# Designing a minibinder against a GatB/YqeY domain

The target was a bacterial GatB/YqeY domain-containing protein, and the binder was a 69-residue minibinder with two helices. All structures and binding outcomes here were computational estimates, and none was measured.

Target sequence: MSLKAQLMDDMKAAMKAKEDGKQKLAVIRMVRSAIRQTEIDGQKELDDNDIIALISKEVKMRKDSIDEFKKGGREDLVAQTEAEIAVLMPYLPEQLSEEEVRALVKEAIAVTNATTPKDMGKVMGQLMPKVKGRADGKMVNTIVKELLG

Starting binder sequence: DAERDLFIAEIRVAFRTIQMQLLSALKRRGVSQEVRGEVLNFTSPAFERFIRALERELEREEESDDDDD

A model of the two together, with the target as the first chain:
């Protein structure tokens, strides 16, 4: 089942849950709205990988924001943001550990015969289908630079 | 009533998303934690004021409902 279909089904289930489903429904509708807006802007349909990237970006932003809210003494916003993450996480594939990412980066470097930072684009192109939605993009970039340089 | 509560919940998620995007953009540009904290302290009550105004507007639309009769 596609992620679009799963989001639709989960939206319908959340609607039937009434009071208990209101938070989940609000978050799912936000995701579906973002998907539609992105499709309109890009004049193309998003596939599952595109939707994973979109949701992963929302989760990362929320995780980073929790640090900000804690520093600001806003535990109420921390709790609400954690609840939003809990709704989003089930749509993402199993996350890769740093060691798993390192192994994939080494493989991508070998396949592309990359030797210098100028080859980063080749490495990223080979690597992205394997890490999209499964690892932090900044962490992946850092590991690639480390191993190329 | 349930529809009102859902609409308000959707708007709250939208405001939190906008606030998080703003704080993230400020952090990327190297804006200090002190200034980012000021933005957090300003935007949070501003969003709540708007939510309360929206709730009052939706309550006016319900004044002719059975709840008043």
């Amino acid at each position: 089942m596609s992620l679009k279909a799963q989001l639709m089904d989960d939206m319908k289930a959340a609607m039937k849950a009434k009071e208990d489903g209101k938070q989940k429904l609000a978050v799912i509708r936000m995701v579906r709205s973002a998907i539609r807006q992105t499709e309109i802007d890009g004049q193309k349909e998003l596939d599952d990988n595109d939707i994973i990237a979109l949701i992963s970006k929302e989760v990362k932003m929320r995780k980073d924001s929790i640090d900000e809210f804690k520093k600001g003494g806003r535990e109420d916003l921390v709790a609400q943001t954690e609840a939003e993450i809990a709704v989003l996480m089930p749509y993402l594939p199993e996350q890769l550990s740093e060691e798993e990412v390192r192994a994939l980066v080494k493989e991508a470097i070998a396949v592309t015969n990359a030797t210098t930072p100028k080859d980063m684009g080749k490495v990223m192109g080979q690597l992205m289908p394997k890490v999209k939605g499964r690892a932090d993009g900044k962490m992946v970039n850092t590991i690639v630079k480390e191993l190329l340089g | 009533d349930a529809e009102r509560d859902l609409f308000i919940a959707e708007i709250r998620v939208a405001f939190r998303t906008i606030q998080m995007q703003l704080l993230s953009a400020l952090k990327r540009r190297g804006v200090s934690q002190e200034v980012r904290g000021e933005v957090l302290n300003f935007t949070s009550p501003a969003f709540e004021r708007f939510i309360r105004a929206l709730e009052r507007e939706l309550e006016r639309e319900e004044e002719s409902d059975d709840d008043d009769d």

The site was mostly helical. The binder's first helix ran past target K22, A26, R29 and M30 toward target M61, F69 and E84, while its second lay near target E68, K71 and R74. Every change below was made in the binder, and each variant was built on and compared with the reference, the best design at that point.

## L6F + R16P + Q19A

L6F + R16P + Q19A scored far below the reference, here the starting design, and could not be placed reliably on the target. Binder L6 had touched target L25, and binder R16 had formed a salt bridge with target E84. Proline removed that charge and may have distorted the first helix.

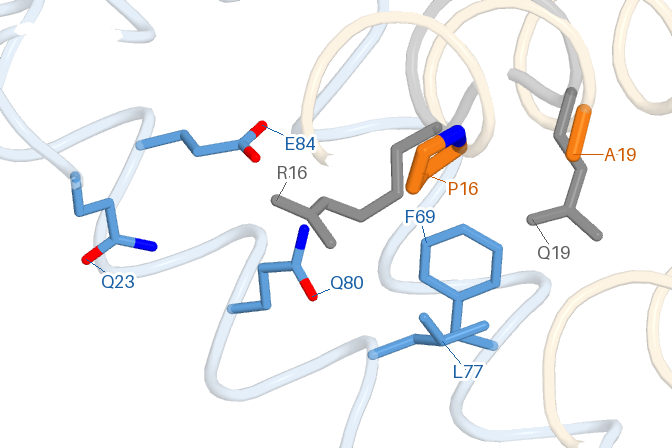
R16P and Q19A near target F69, Q80 and E84, with old side chains gray, new ones orange and target residues blue. Here and below, any dashes link polar atoms that lie close in one sampled model; some don't hold up in repeat predictions, and the text doesn't count them.

## L6M + R16K + M20Y

L6M + R16K + M20Y was predicted to diminish binding sharply. Yet binder M6 reached more of the target, K16 kept the bridge to target E84, and Y20 added hydrogen bonds to target T81 and E84. These contacts did not explain the drop.

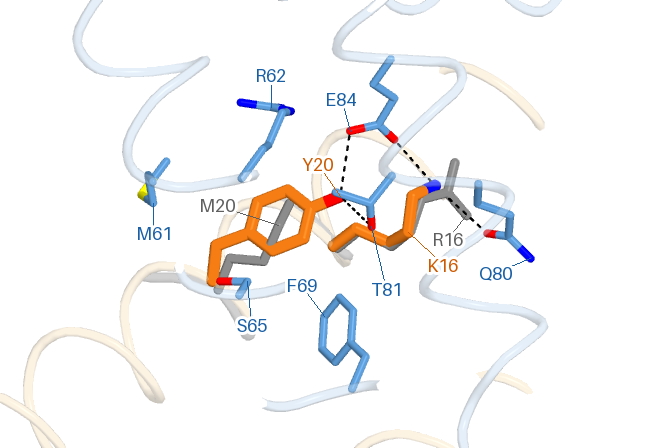
M20Y and R16K with target M61, F69, T81 and E84.

## A9V + E10N

With A9V + E10N, the design scored below the reference. Binder V9 gained packing against target K22, but neutral N10 lost the glutamate's salt bridge to target R29, the likelier cost.

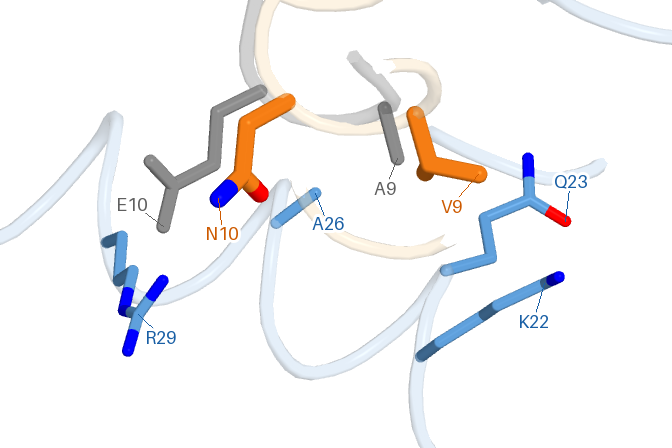
E10N and A9V with target K22, A26 and R29.

## E10V + R16E + Q33I

E10V + R16E + Q33I fell far below the reference, leaving no trustworthy model of the complex. It removed the partners of target R29 and E84 and replaced the glutamine resting on target K71. An acid facing target E84 was probably repelled.

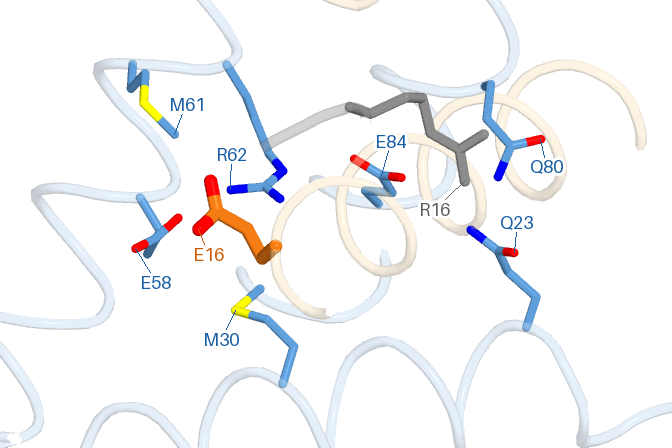
R16E near target Q80 and E84, with the variant laid onto the earlier design's pose.

## R16Q + Q19Y

A large loss of binding was predicted for R16Q + Q19Y. Binder Q16 still lay against target Q80 but could not form the salt bridge to target E84, and Y19 only grazed target L77. Small gains elsewhere apparently did not compensate.

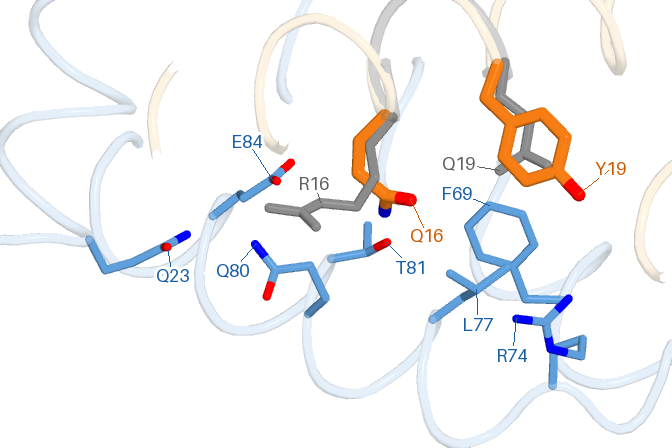
R16Q and Q19Y with target L77, Q80 and E84.

## R16E + M20E + Q21P

The R16E + M20E + Q21P variant scored far below the reference, and its placement was uncertain. Binder M20 had nestled among target M61, R62, S65 and F69, a partly nonpolar patch likely to disfavor glutamate. The charge reversal at 16 and a mid-helix proline were also plausible causes.

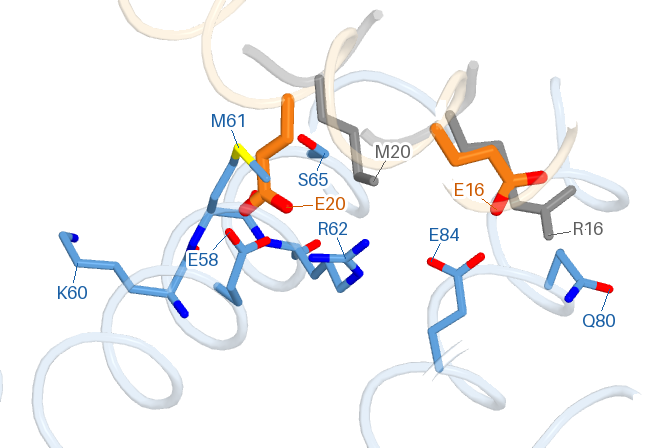
R16E and M20E near target M61 and E84, with the variant laid onto the earlier design's pose.

## R16E + R36Q

R16E + R36Q was predicted to diminish binding greatly and gave no dependable binding arrangement. The two arginines had paired with target E84 and E68, so each helix lost a salt bridge.

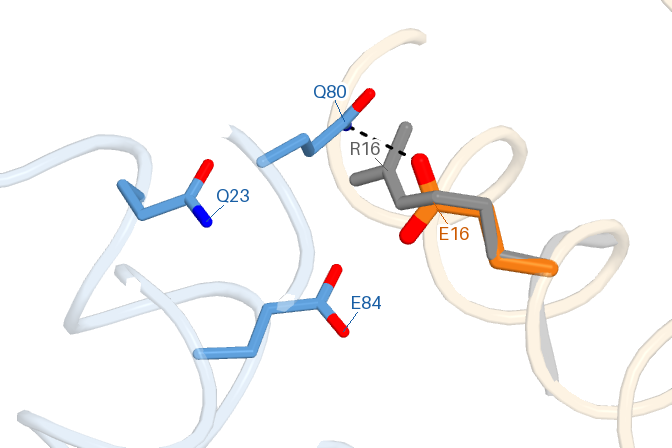
R16E with target Q23, Q80 and E84.

## L6W + M20F + R36Q

L6W + M20F + R36Q scored far below the reference, without a convincing position on the target. Rigid rings may have fitted poorly where leucine met target L25 and methionine met target M61 and F69. Binder Q36 also lacked the charge to pair with target E68.

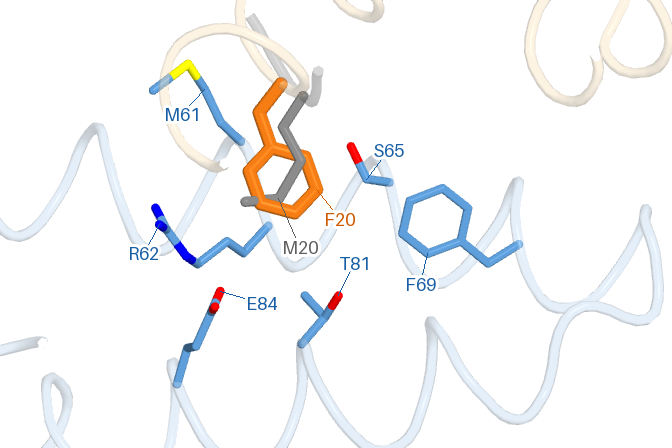
M20F with target M61, R62, S65 and F69.

## R16K + Q19K

For R16K + Q19K, predicted binding dropped steeply, and the modelled complex was unreliable. Lysine kept the charge at 16, so arginine's reach and broad hydrogen-bonding tip may have mattered near target E84. Alternatively, a charge at 19 may have been unwelcome beside target F69 and L77.

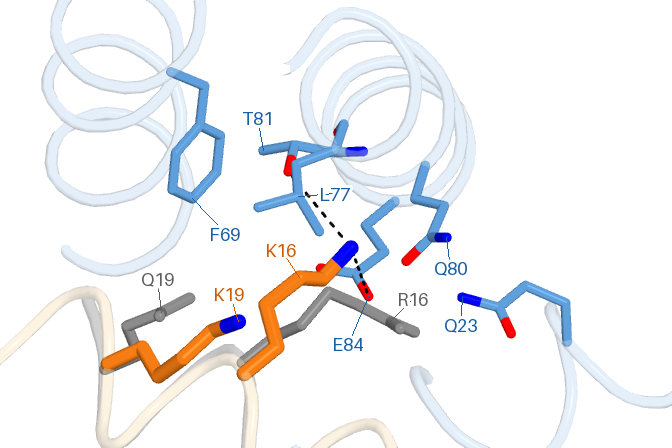
R16K and Q19K with target F69, L77 and E84.

## A9G + E10W

A9G + E10W scored below the reference. Binder W10 leaned on target R29 but gave up the salt bridge and the packing on target A26. Glycine at 9 added no contact and may have loosened the helix.

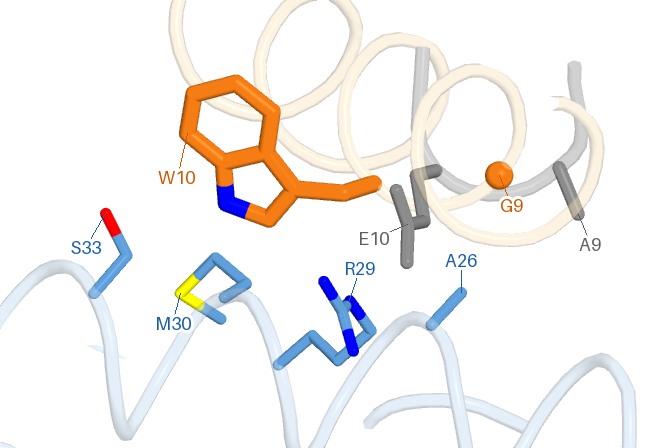
E10W and A9G with target A26, R29 and M30.

## D5R + L6Q + Q21R

D5R + L6Q + Q21R was predicted to boost binding and became the reference. Binder D5 had paired with target K22 but sat near the like-charged target E19, whereas R5 formed a salt bridge with E19. Binder Q6 kept the contact with target L25 and hydrogen-bonded to the backbone of target K22. Binder R21 still touched target M61 and added a bridge to target E58. Better polar matching probably helped, though no single change could be credited.

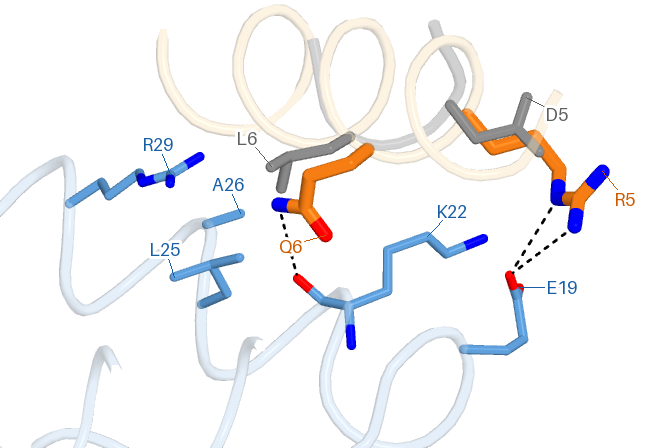
L6Q and D5R with target E19, K22 and L25.

## E10D + E34A

E10D + E34A scored about level with the reference and was not kept. The shorter acid preserved contacts with target A26 and R29, and position 34 had no lasting contact either way.

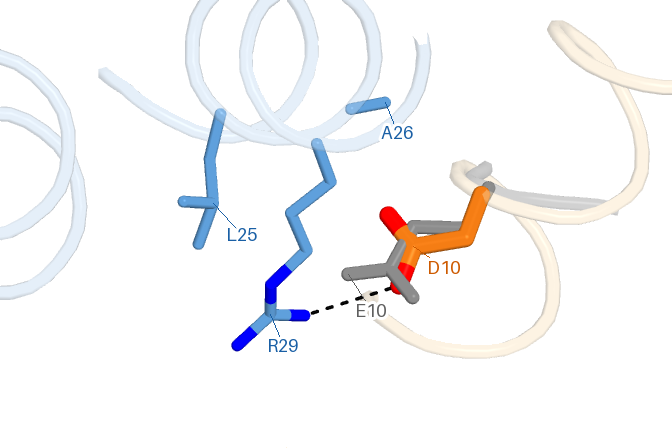
E10D with target L25, A26 and R29.

## R16Q + M20A + R21I

R16Q + M20A + R21I landed far below the reference. The salt bridges to target E84 and E58 disappeared, and binder A20 touched only target M61, losing target R62, S65 and F69. Both charge pairing and packing probably suffered.

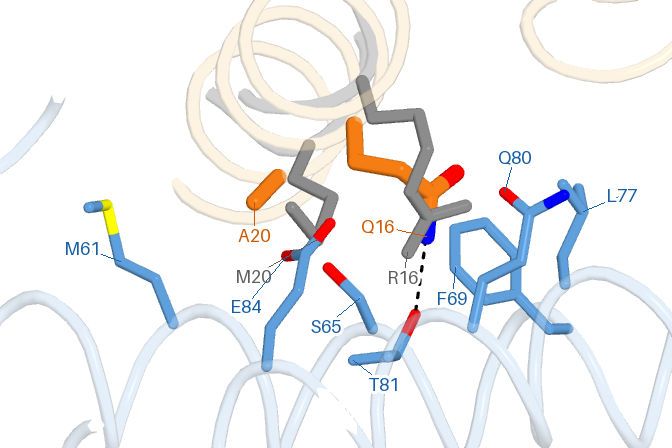
R16Q and M20A with target M61, F69 and E84.

## A2Y + S24L

A2Y + S24L scored above the reference and replaced it. Neither small original residue had held a steady contact, but binder Y2 packed against target K18, and binder L24 against target M61 and D64. Binder L23 also reached target F69, and binder K27 paired with target E68. The larger side chains seemed to extend the interface, although their separate effects were unknown.

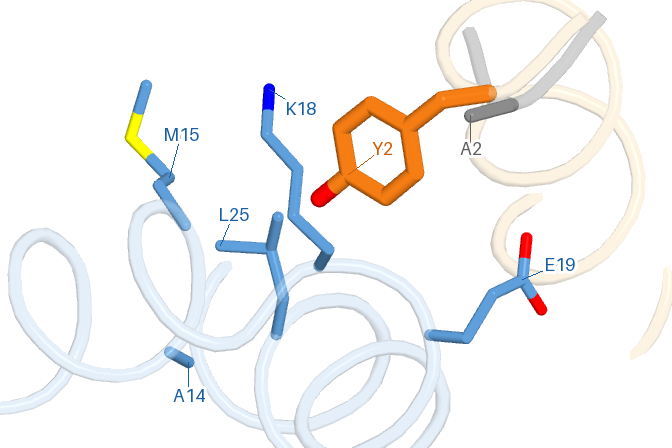
A2Y with target M15, K18 and E19.

## A9D + V13A + R36K

A9D + V13A + R36K was predicted to diminish binding substantially. Binder D9 gained a bridge to target R29, but both it and binder Q6 lost contact with target K22, suggesting that the helix had shifted. Binder A13 offered target M30 less surface, and K36 kept its bridge to target E68 but lost the packing there.

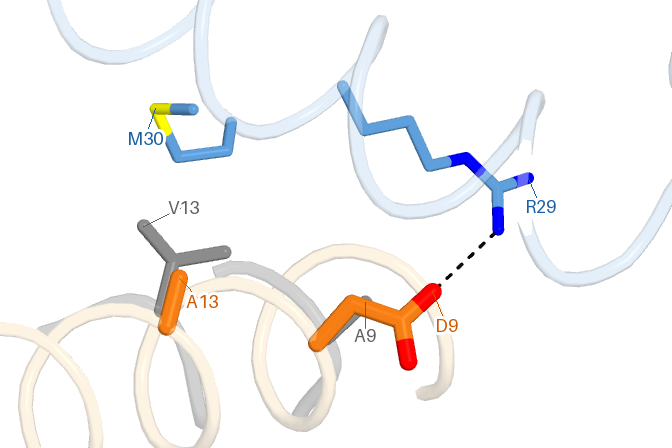
V13A and A9D near target R29 and M30, with the old binder laid onto the new pose.

## E10D + V31A

The design carrying E10D + V31A scored below the reference. Binder D10 held the bridge to target R29 but no longer packed on target A26, and binder L40 lost its contact with target R74. Position 31, in a loop, made no steady contact, so any effect there was presumably indirect.

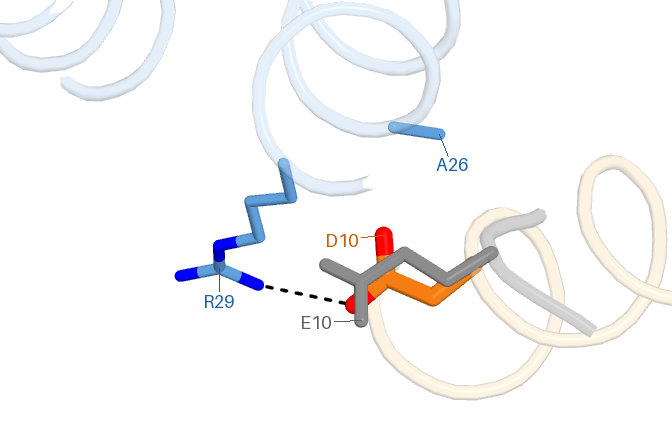
E10D with target A26 and R29.

## L22K + N41H

Binding was predicted to diminish with L22K + N41H. Binder K22 stayed clear of the target, and H41 merely brushed target G72. However, binder R21 lost target E58 and M61, perhaps because replacing the neighboring leucine disturbed the helix.

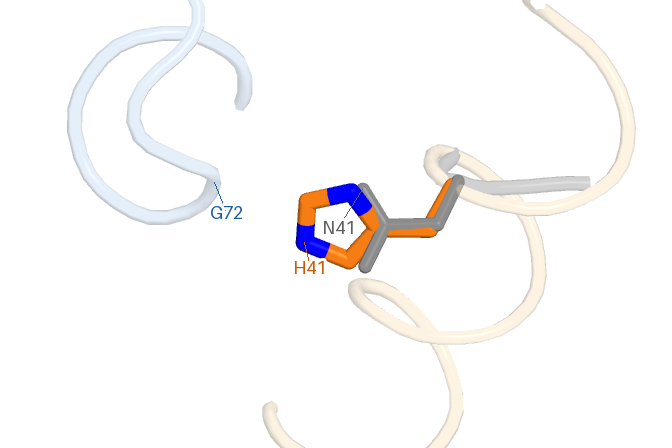
N41H with target G72.

## E59A + D68L

E59A + D68L left predicted binding essentially unchanged and was not adopted. Neither position made a persistent target contact before or after.

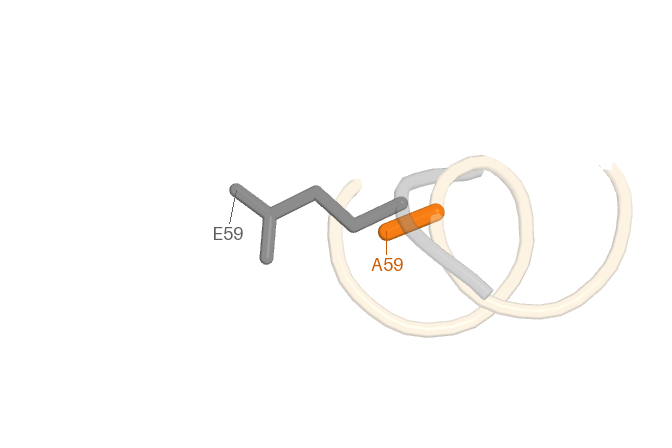
E59A, with no target residue close enough to be drawn.

## E10D + G37N

E10D + G37N roughly matched the reference, which stayed in place. Binder D10 again paired with target R29, and N37 only skimmed target K71 and G72. Binder K27 lost its bridge to target E68 at no clear net cost. Since D10 also lacked the packing on target A26 here, that loss alone seemed insufficient to explain the E10D + V31A result.

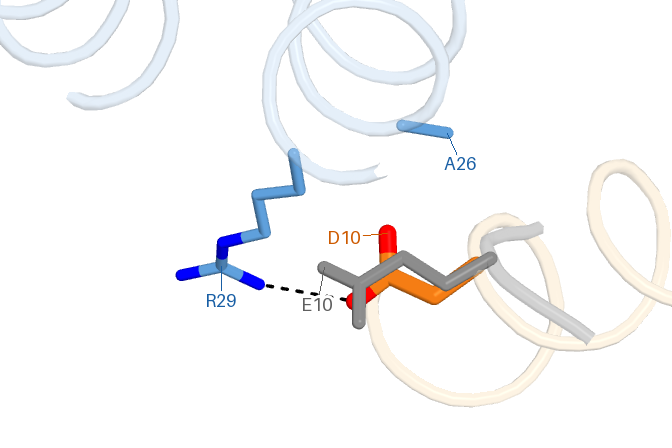
E10D with target A26 and R29.

## The final design

The best design carried A2Y + D5R + L6Q + Q21R + S24L. It scored far above the start, with a confidently predicted interface.

Final binder sequence: DYERRQFIAEIRVAFRTIQMRLLLALKRRGVSQEVRGEVLNFTSPAFERFIRALERELEREEESDDDDD

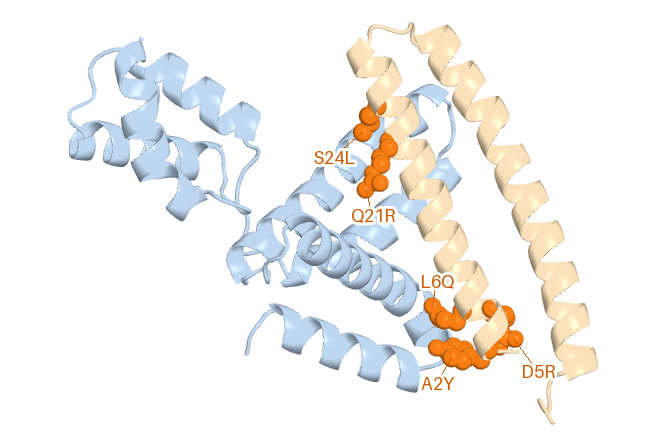
The whole final complex, with the target pale blue, the binder pale orange and side chains that differ from the start as orange spheres.

## What the predictions favored

The predictions favored a first helix with charges matched to the target: arginines at 5, 16 and 21 facing target E19, E58 or E84 (R5 with E19, R16 with E84, R21 with E58), and an acid at 10 facing target R29. Aspartate sometimes served as well as glutamate there, but never better.

Packing came from binder V13 on target M30 and flexible M20 among target M61, R62, S65 and F69. The preferred design also had glutamine at 6 for the backbone of target K22, tyrosine at 2 against target K18, and leucine at 24 against target M61 and D64. On the second helix, R36 paired with target E68, while L40 and S44 engaged target R74.

The main things to avoid were replacing binder R16, M20 or R36, removing the charge at 10, and putting proline in the first helix. Every change was tested alongside others, so these preferences remained inferences, and extra contacts alone did not ensure stronger predicted binding.